The binder covers a surface near the N-terminus of a bacterial GNAT family acetyltransferase, where a short helix, a strand and their adjoining loops present phenylalanines alongside polar and basic side chains.

Target sequence: MIDLHGQISFAFLKKSRFTGSYKGMRYLLQKQEREKEAPKEEPPAGEDPGEKQAPVTKTVLEAVIWPEPFNYEVTKADKKHGKDFPFCEDGLWEAVGWLNREFEAGHF

Starting sequence of the 70-residue minibinder: SEEERLAEELERAMREAKEVIRRMNIAELRMLSHEQYLRFGRSNMPGLFAGFPDQMVVNIVYNVLDDMPQ

The predicted pose of the binder on its target:
């Protein structure tokens, strides 16, 4: 199984993406910004209602898998499968758990 | 902290591995299998990888190759 305890930490993922390979399954873990759906009827009190609203985003930990032999950039999008996790230490271990479940199920 | 120490150790290992690997034929190295990455890493950088488990040797080599320009 994929075992990254004591080798990778959430502090690493704050700064860098991590890619790995396990028995034919390649994977990526990275910080990602996702667009949230902005509230359309939120009161403008105390805000700058005349300015364009930037999209509200949230930070997640993205996990992506694909089959060997190619790297992330070369591998076609339809061969990649991903899932988002909380961007925190617990989310890192949830993502690794998901990687292992996908590996055991052969979903790559 | 321990988390920051681990991050610094991994970043250092990747930088050192990158200095070795960038002198090589990157296109050929990208074609290696999982098991070949392990043998490559241990054979070419034995001191660097002495403290790493096999899975991390493979992952560090793969990370370095994945981050290099074409």
């Amino acid at each position: 199984m994929i075992d990254l305890h004591g080798q990778i930490s959430f502090a690493f993922l704050k700064k860098s993406r991590f890619t790995g390979s396990y028995k034919g399954m390649r994977y990526l873990l990275q910080k990602q910004e996702r667009e949230k759906e902005a509230p359309k009827e939120e009161p403008p009190a105390g805000e700058d209602p005349g300015e364009k609203q930037a999209p509200v985003t949230k930070t997640v930990l993205e996990a992506v898998i694909w089959p060997e032999p190619f790297n992330y950039e070369v591998t076609k999008a339809d061969k990649k499968h991903g899932k988002d996790f909380p961007f925190c230490e617990d989310g890192l271990w949830e993502a690794v758990g998901w990687l292992n479940r996908e590996f055991e199920a052969g979903h790559f | 902290s321990e988390e920051e120490r681990l991050a610094e150790e991994l970043e250092r290992a990747m930088r050192e591995a990158k200095e070795v690997i960038r002198r090589m034929n990157i296109a050929e190295l990208r074609m290696l299998s999982h098991e070949q990455y392990l043998r490559f890493g241990r054979s070419n950088m034995p001191g660097l990888f002495a403290g790493f488990p096999d899975q991390m040797v493979v992952n560090i080599v793969y990370n370095v190759l994945d981050d290099m320009p074409q």

All structures and effects described here come from computational prediction, and none is measured in an assay. Substitutions are always in the binder, which engages the target mainly through helices 1 and 5. Each step is compared with the parent sequence, the best design up to that point.

The first step is Y62R+D67E. Y62 rests against target T19, G20 and R26, and D67 forms a salt bridge with target R17. The pair is expected to enhance affinity and becomes the parent sequence. E67 keeps the bridge, while R62 meets target S21 and R26 despite sharing the latter's charge. Binder D66 trades its bridge to target R17 for a hydrogen bond to target T19. These contacts do not clearly explain the gain.

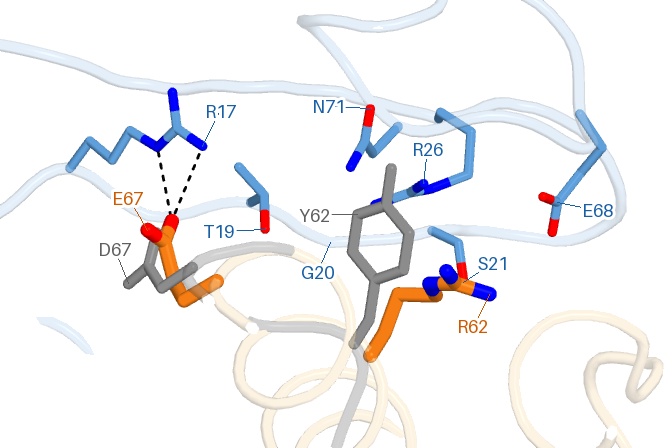
Y62R+D67E near target R17, S21 and R26, with old side chains in gray, new ones in orange and target residues in blue. Only one of the repeated predictions is pictured each time, with dashes for its possible hydrogen bonds; the discussion ignores those that don't recur across predictions.

Step 2, R62Q+N63R, replaces that arginine along with N63, which hydrogen bonds to the backbone of target T19. Predicted binding is far weaker. The binder cannot be placed reliably, so no new contacts can be read. A long arginine may not fit where asparagine approaches the strand.

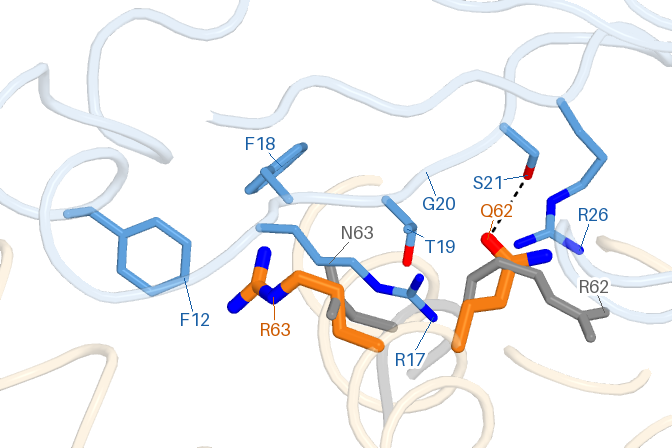
R62Q+N63R near target T19, S21 and R26.

In M56L+D66H, the methionine touches target Q7 and F18, and the aspartate hydrogen bonds to target T19, contacts N71 and pairs with R26. This step is predicted to destabilize the complex severely. The binding mode becomes uncertain. Losing the negative charge beside target R26 is a plausible cause, though M56L may contribute.

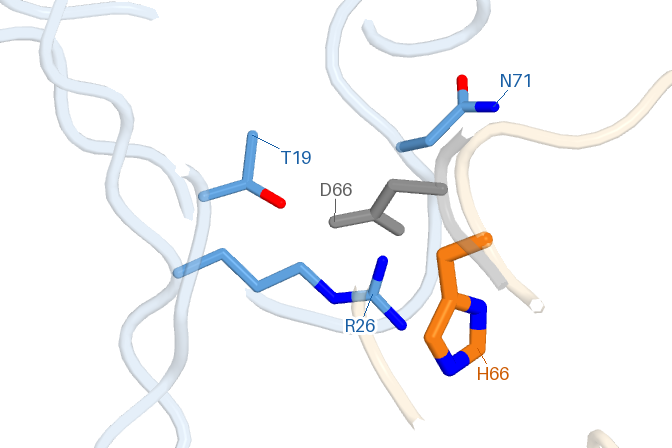
D66H near target T19, R26 and N71.

Next, M14G+E67D alters M14, which lies across target F12 and F18, and E67, the partner of target R17. The pair is expected to reduce affinity greatly. D67 retains the salt bridge, but G14 makes no lasting contact. The likelier cause is lost hydrophobic cover over the two rings, perhaps compounded by glycine loosening helix 1.

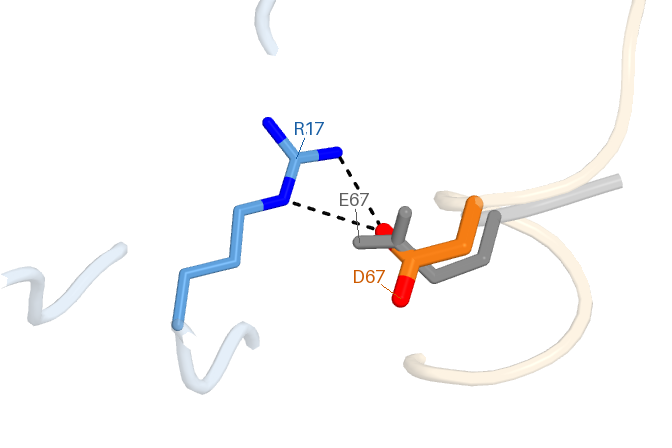
E67D beside target R17.

Step 5 is A7L+M56I. A7 sits against target A11 and F12, and M56 against target Q7 and F18. Predicted binding is much weaker. Of those partners, L7 keeps only F12 and I56 only Q7. Binder E3, L10 and E11 also lose contacts, suggesting that helix 1 is displaced, although the two substitutions are not separated here.

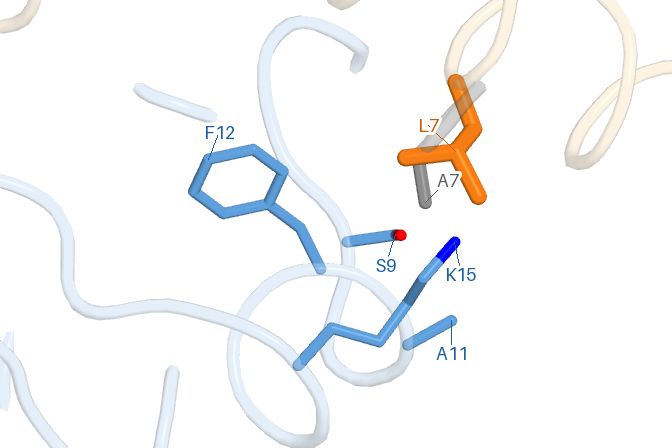
A7L near target A11 and F12.

N63S+E67Q changes the residues that engage target T19 and R17, respectively. It is predicted to destabilize the complex. S63 still bonds to the backbone of target T19 but loses the close packing, and neutral Q67 has no persistent partner. Either loss could account for the result.

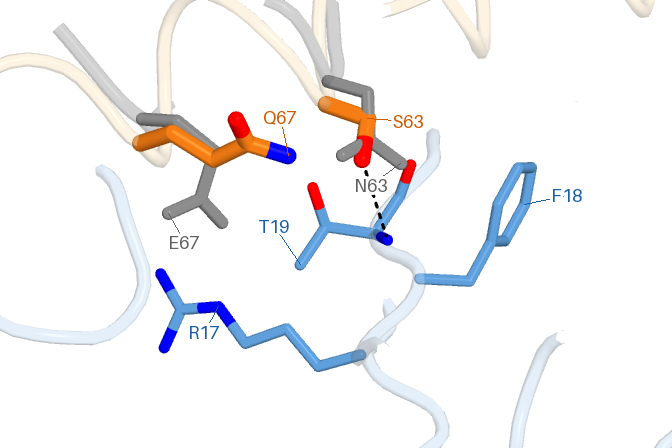
N63S+E67Q near target R17, F18 and T19.

Step 7 makes R62Q alone, at the arginine touching target S21 and R26. Predicted binding is stronger, and the substitution is carried forward. Q62 hydrogen bonds to target S21, R26 and the G20 backbone, while binder N63 gains contacts with target F18 and T19. Exchanging charge repulsion for hydrogen bonds probably explains the benefit. This also points to N63R as the damaging substitution in step 2.

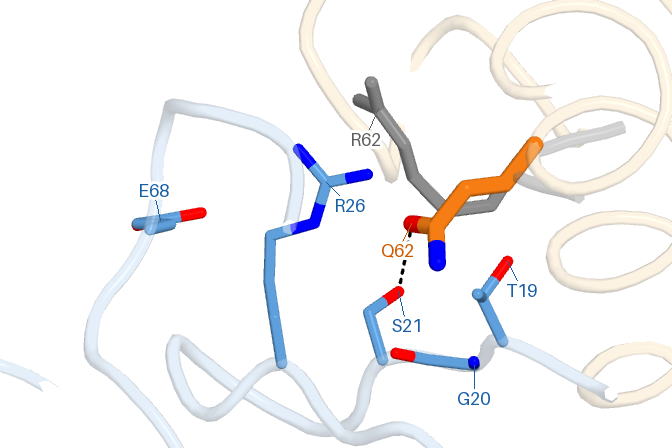
R62Q near target G20, S21 and R26.

In L10E+N63T, the leucine contacts target F12 and F18, while the asparagine touches target F18 and bonds to both the backbone and side chain of T19. A large reduction in affinity is expected. No dependable arrangement of the complex emerges. A carboxylate is probably costly to bury against aromatic rings, and threonine may not reproduce the asparagine's bonds.

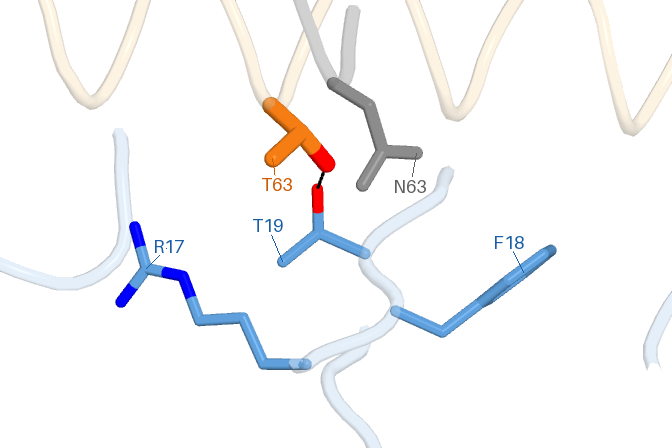
N63T near target F18 and T19.

Step 9, N63I+E67Y, again replaces the asparagine at target T19, together with the glutamate paired with target R17. The pair is predicted to destabilize the complex markedly. I63 touches target F18 and T19 without hydrogen bonding, and Y67 bonds to the backbone of target R17 in place of the salt bridge. Packing and a neutral bond appear to be poor compensation for the lost polar interactions.

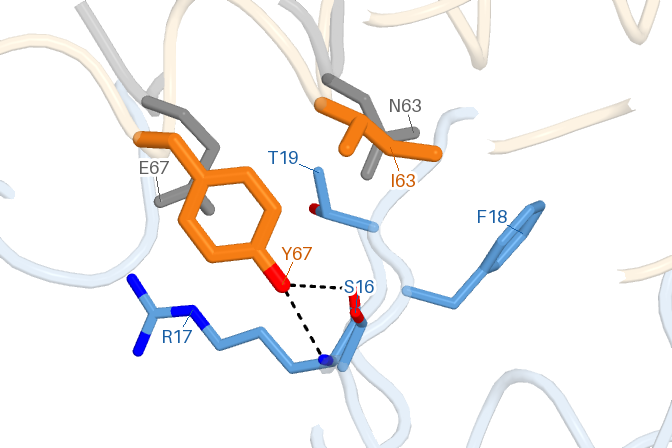
N63I+E67Y near target R17, F18 and T19.

N59L changes a residue that contacts target F18 and G20 and hydrogen bonds to target Y27 and the S21 backbone. Predicted binding is weaker. L59 lies against target Q7 and F18 but cannot make those bonds, and binder L10 loses its contact with target F18. The site seems to need a polar group as well as bulk.

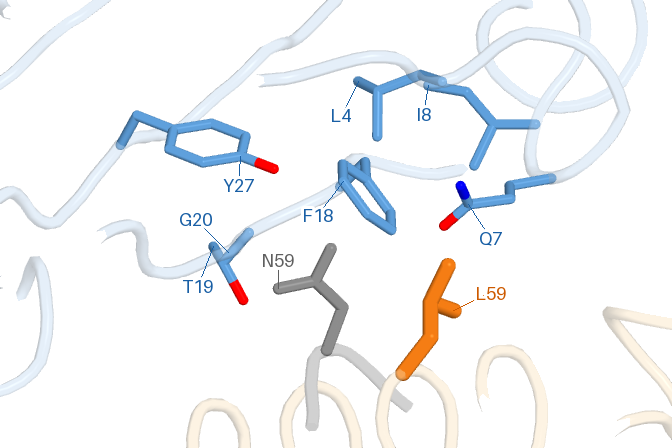
N59L near target Q7, F18, G20 and Y27.

Step 11 is P53S+M56G. Both original residues touch target Q7, and M56 also reaches target F18. The pair is predicted to stabilize the complex and forms the new parent sequence. S53, the G56 backbone and binder N59 all now hydrogen bond to target Q7. Removing the methionine may make room for this network while serine supplies a partner, but neither substitution is tested alone.

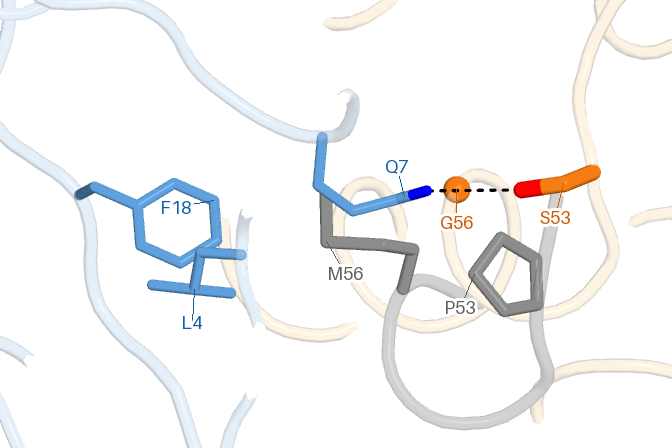
P53S+M56G near target L4, Q7 and F18.

Q62R then restores arginine where glutamine touches target G20 and bonds to target S21. It is expected to reduce affinity sharply. R62 contacts target G20, S21 and R26, but the S21 bond disappears, as does the bond from G56 to target Q7. As in step 7, positive charge beside target R26 appears less favorable than a neutral amide.

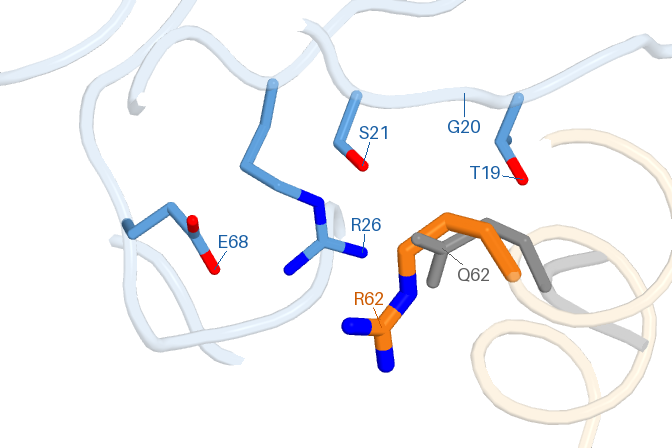
Q62R near target G20, S21 and R26.

In N63H+D66S, both original residues hydrogen bond to target T19, and D66 also engages target R26 and N71. Predicted binding is far weaker. The binder has no well-defined position, so the cause is uncertain, but disturbing both partners of target T19 and removing a salt bridge could suffice.

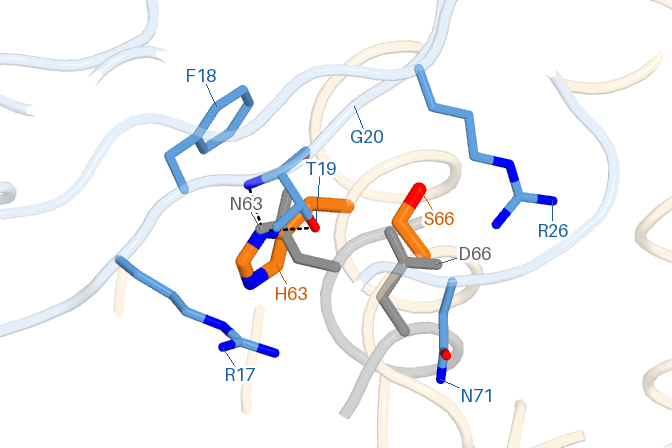
N63H+D66S near target T19, R26 and N71.

Step 14 is N59A+Q62R. N59 bonds to target Q7 and touches F18, while Q62 meets target G20 and S21. Substantial destabilization of the complex is predicted. A59 keeps only the contact with target F18, and R62 again approaches the like charge of target R26. Because Q62R alone carries a large penalty, the cost of N59A is unclear.

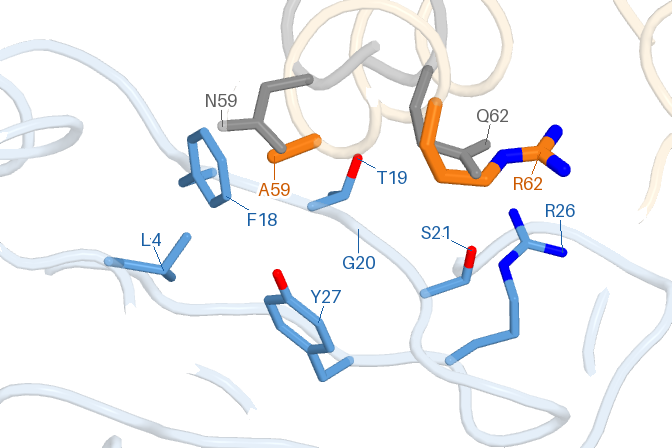
N59A+Q62R near target F18, S21 and R26.

Q55Y+D66Q replaces Q55, which touches target Q7 and bonds to the D3 backbone, and D66, which engages target T19, R26 and N71. The pair is expected to reduce affinity considerably. The prediction yields no trustworthy docking arrangement. Tyrosine may crowd the target's N-terminal loop, and glutamine cannot form the salt bridge.

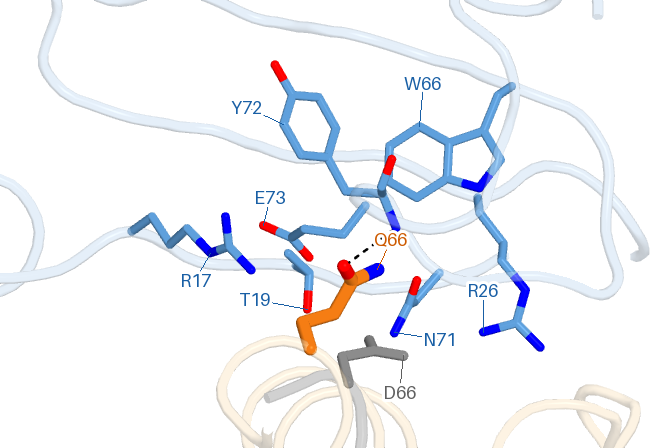
D66Q near target T19, R26 and N71.

Step 16, M14W, enlarges the side chain lying against target F12 and F18. Predicted binding is much weaker. With the binder's placement unresolved, the reason can only be inferred: a rigid indole may not fit the space that flexible methionine fills.

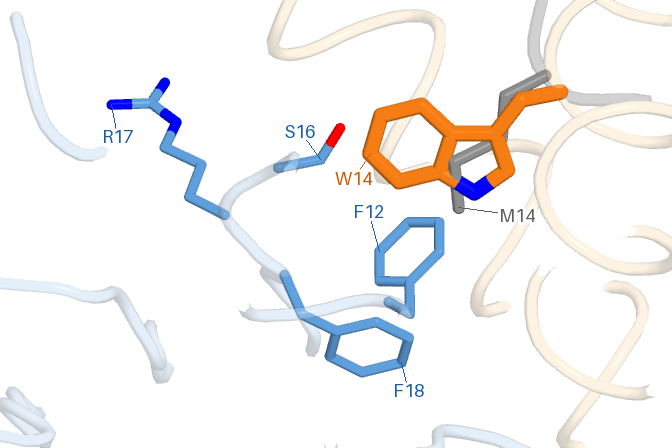
M14W near target F12 and F18.

Step 17 makes A7L alone, at the alanine facing target A11 and F12. It is predicted to destabilize the complex greatly. L7 touches both residues, but binder E3 loses its backbone hydrogen bond to target S9, and binder E11 loses contact with target F12. Both losses also occur in step 5, suggesting that leucine pushes helix 1 out of position.

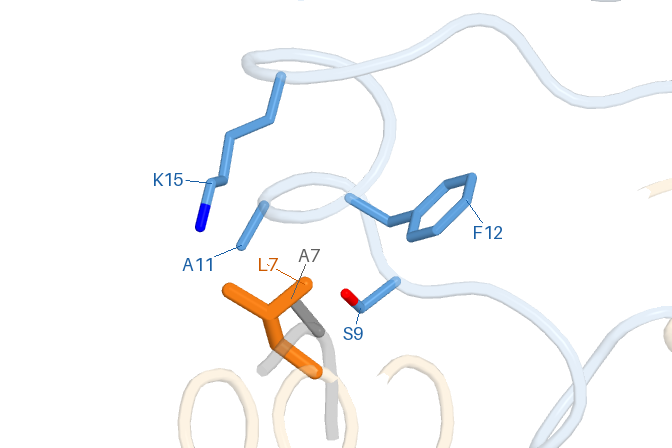
A7L near target S9, A11 and F12.

The best design overall comes from step 11 and carries P53S+M56G+Y62Q+D67E. Its interface is modelled with confidence, and its predicted binding is far stronger than that of the starting design.

Final sequence: SEEERLAEELERAMREAKEVIRRMNIAELRMLSHEQYLRFGRSNMPGLFAGFSDQGVVNIVQNVLDEMPQ

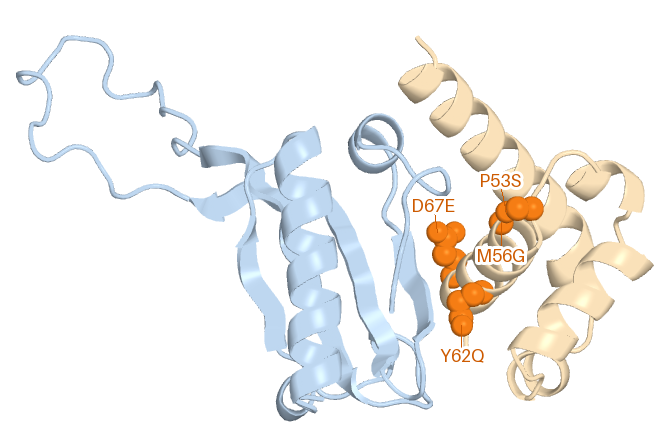
The final complex, with the target in pale blue, the binder in pale orange and side chains that differ from the start as orange spheres.

The predictions favor a binder that fits the aromatic patch at target F12 and F18 closely and satisfies the polar groups around it. On helix 1, they favor small alanine at position 7 and medium-sized hydrophobic side chains at 10 and 14. Leucine at 7 and tryptophan at 14 are disfavored individually, while glutamate at 10 and glycine at 14 fare poorly in pairs.

Around target Q7, the favored combination is serine at 53 and glycine at 56, with Q55 and N59 retained and leucine avoided at 59. Along the strand, the predictions prefer neutral glutamine to arginine at 62, asparagine at 63 for target T19, and aspartate at 66 for target T19 and R26. Every replacement at 63 or 66 lowers predicted affinity, though always alongside another substitution. Support for an acid at 67 is less firm, since its salt bridge to target R17 is absent from the final model.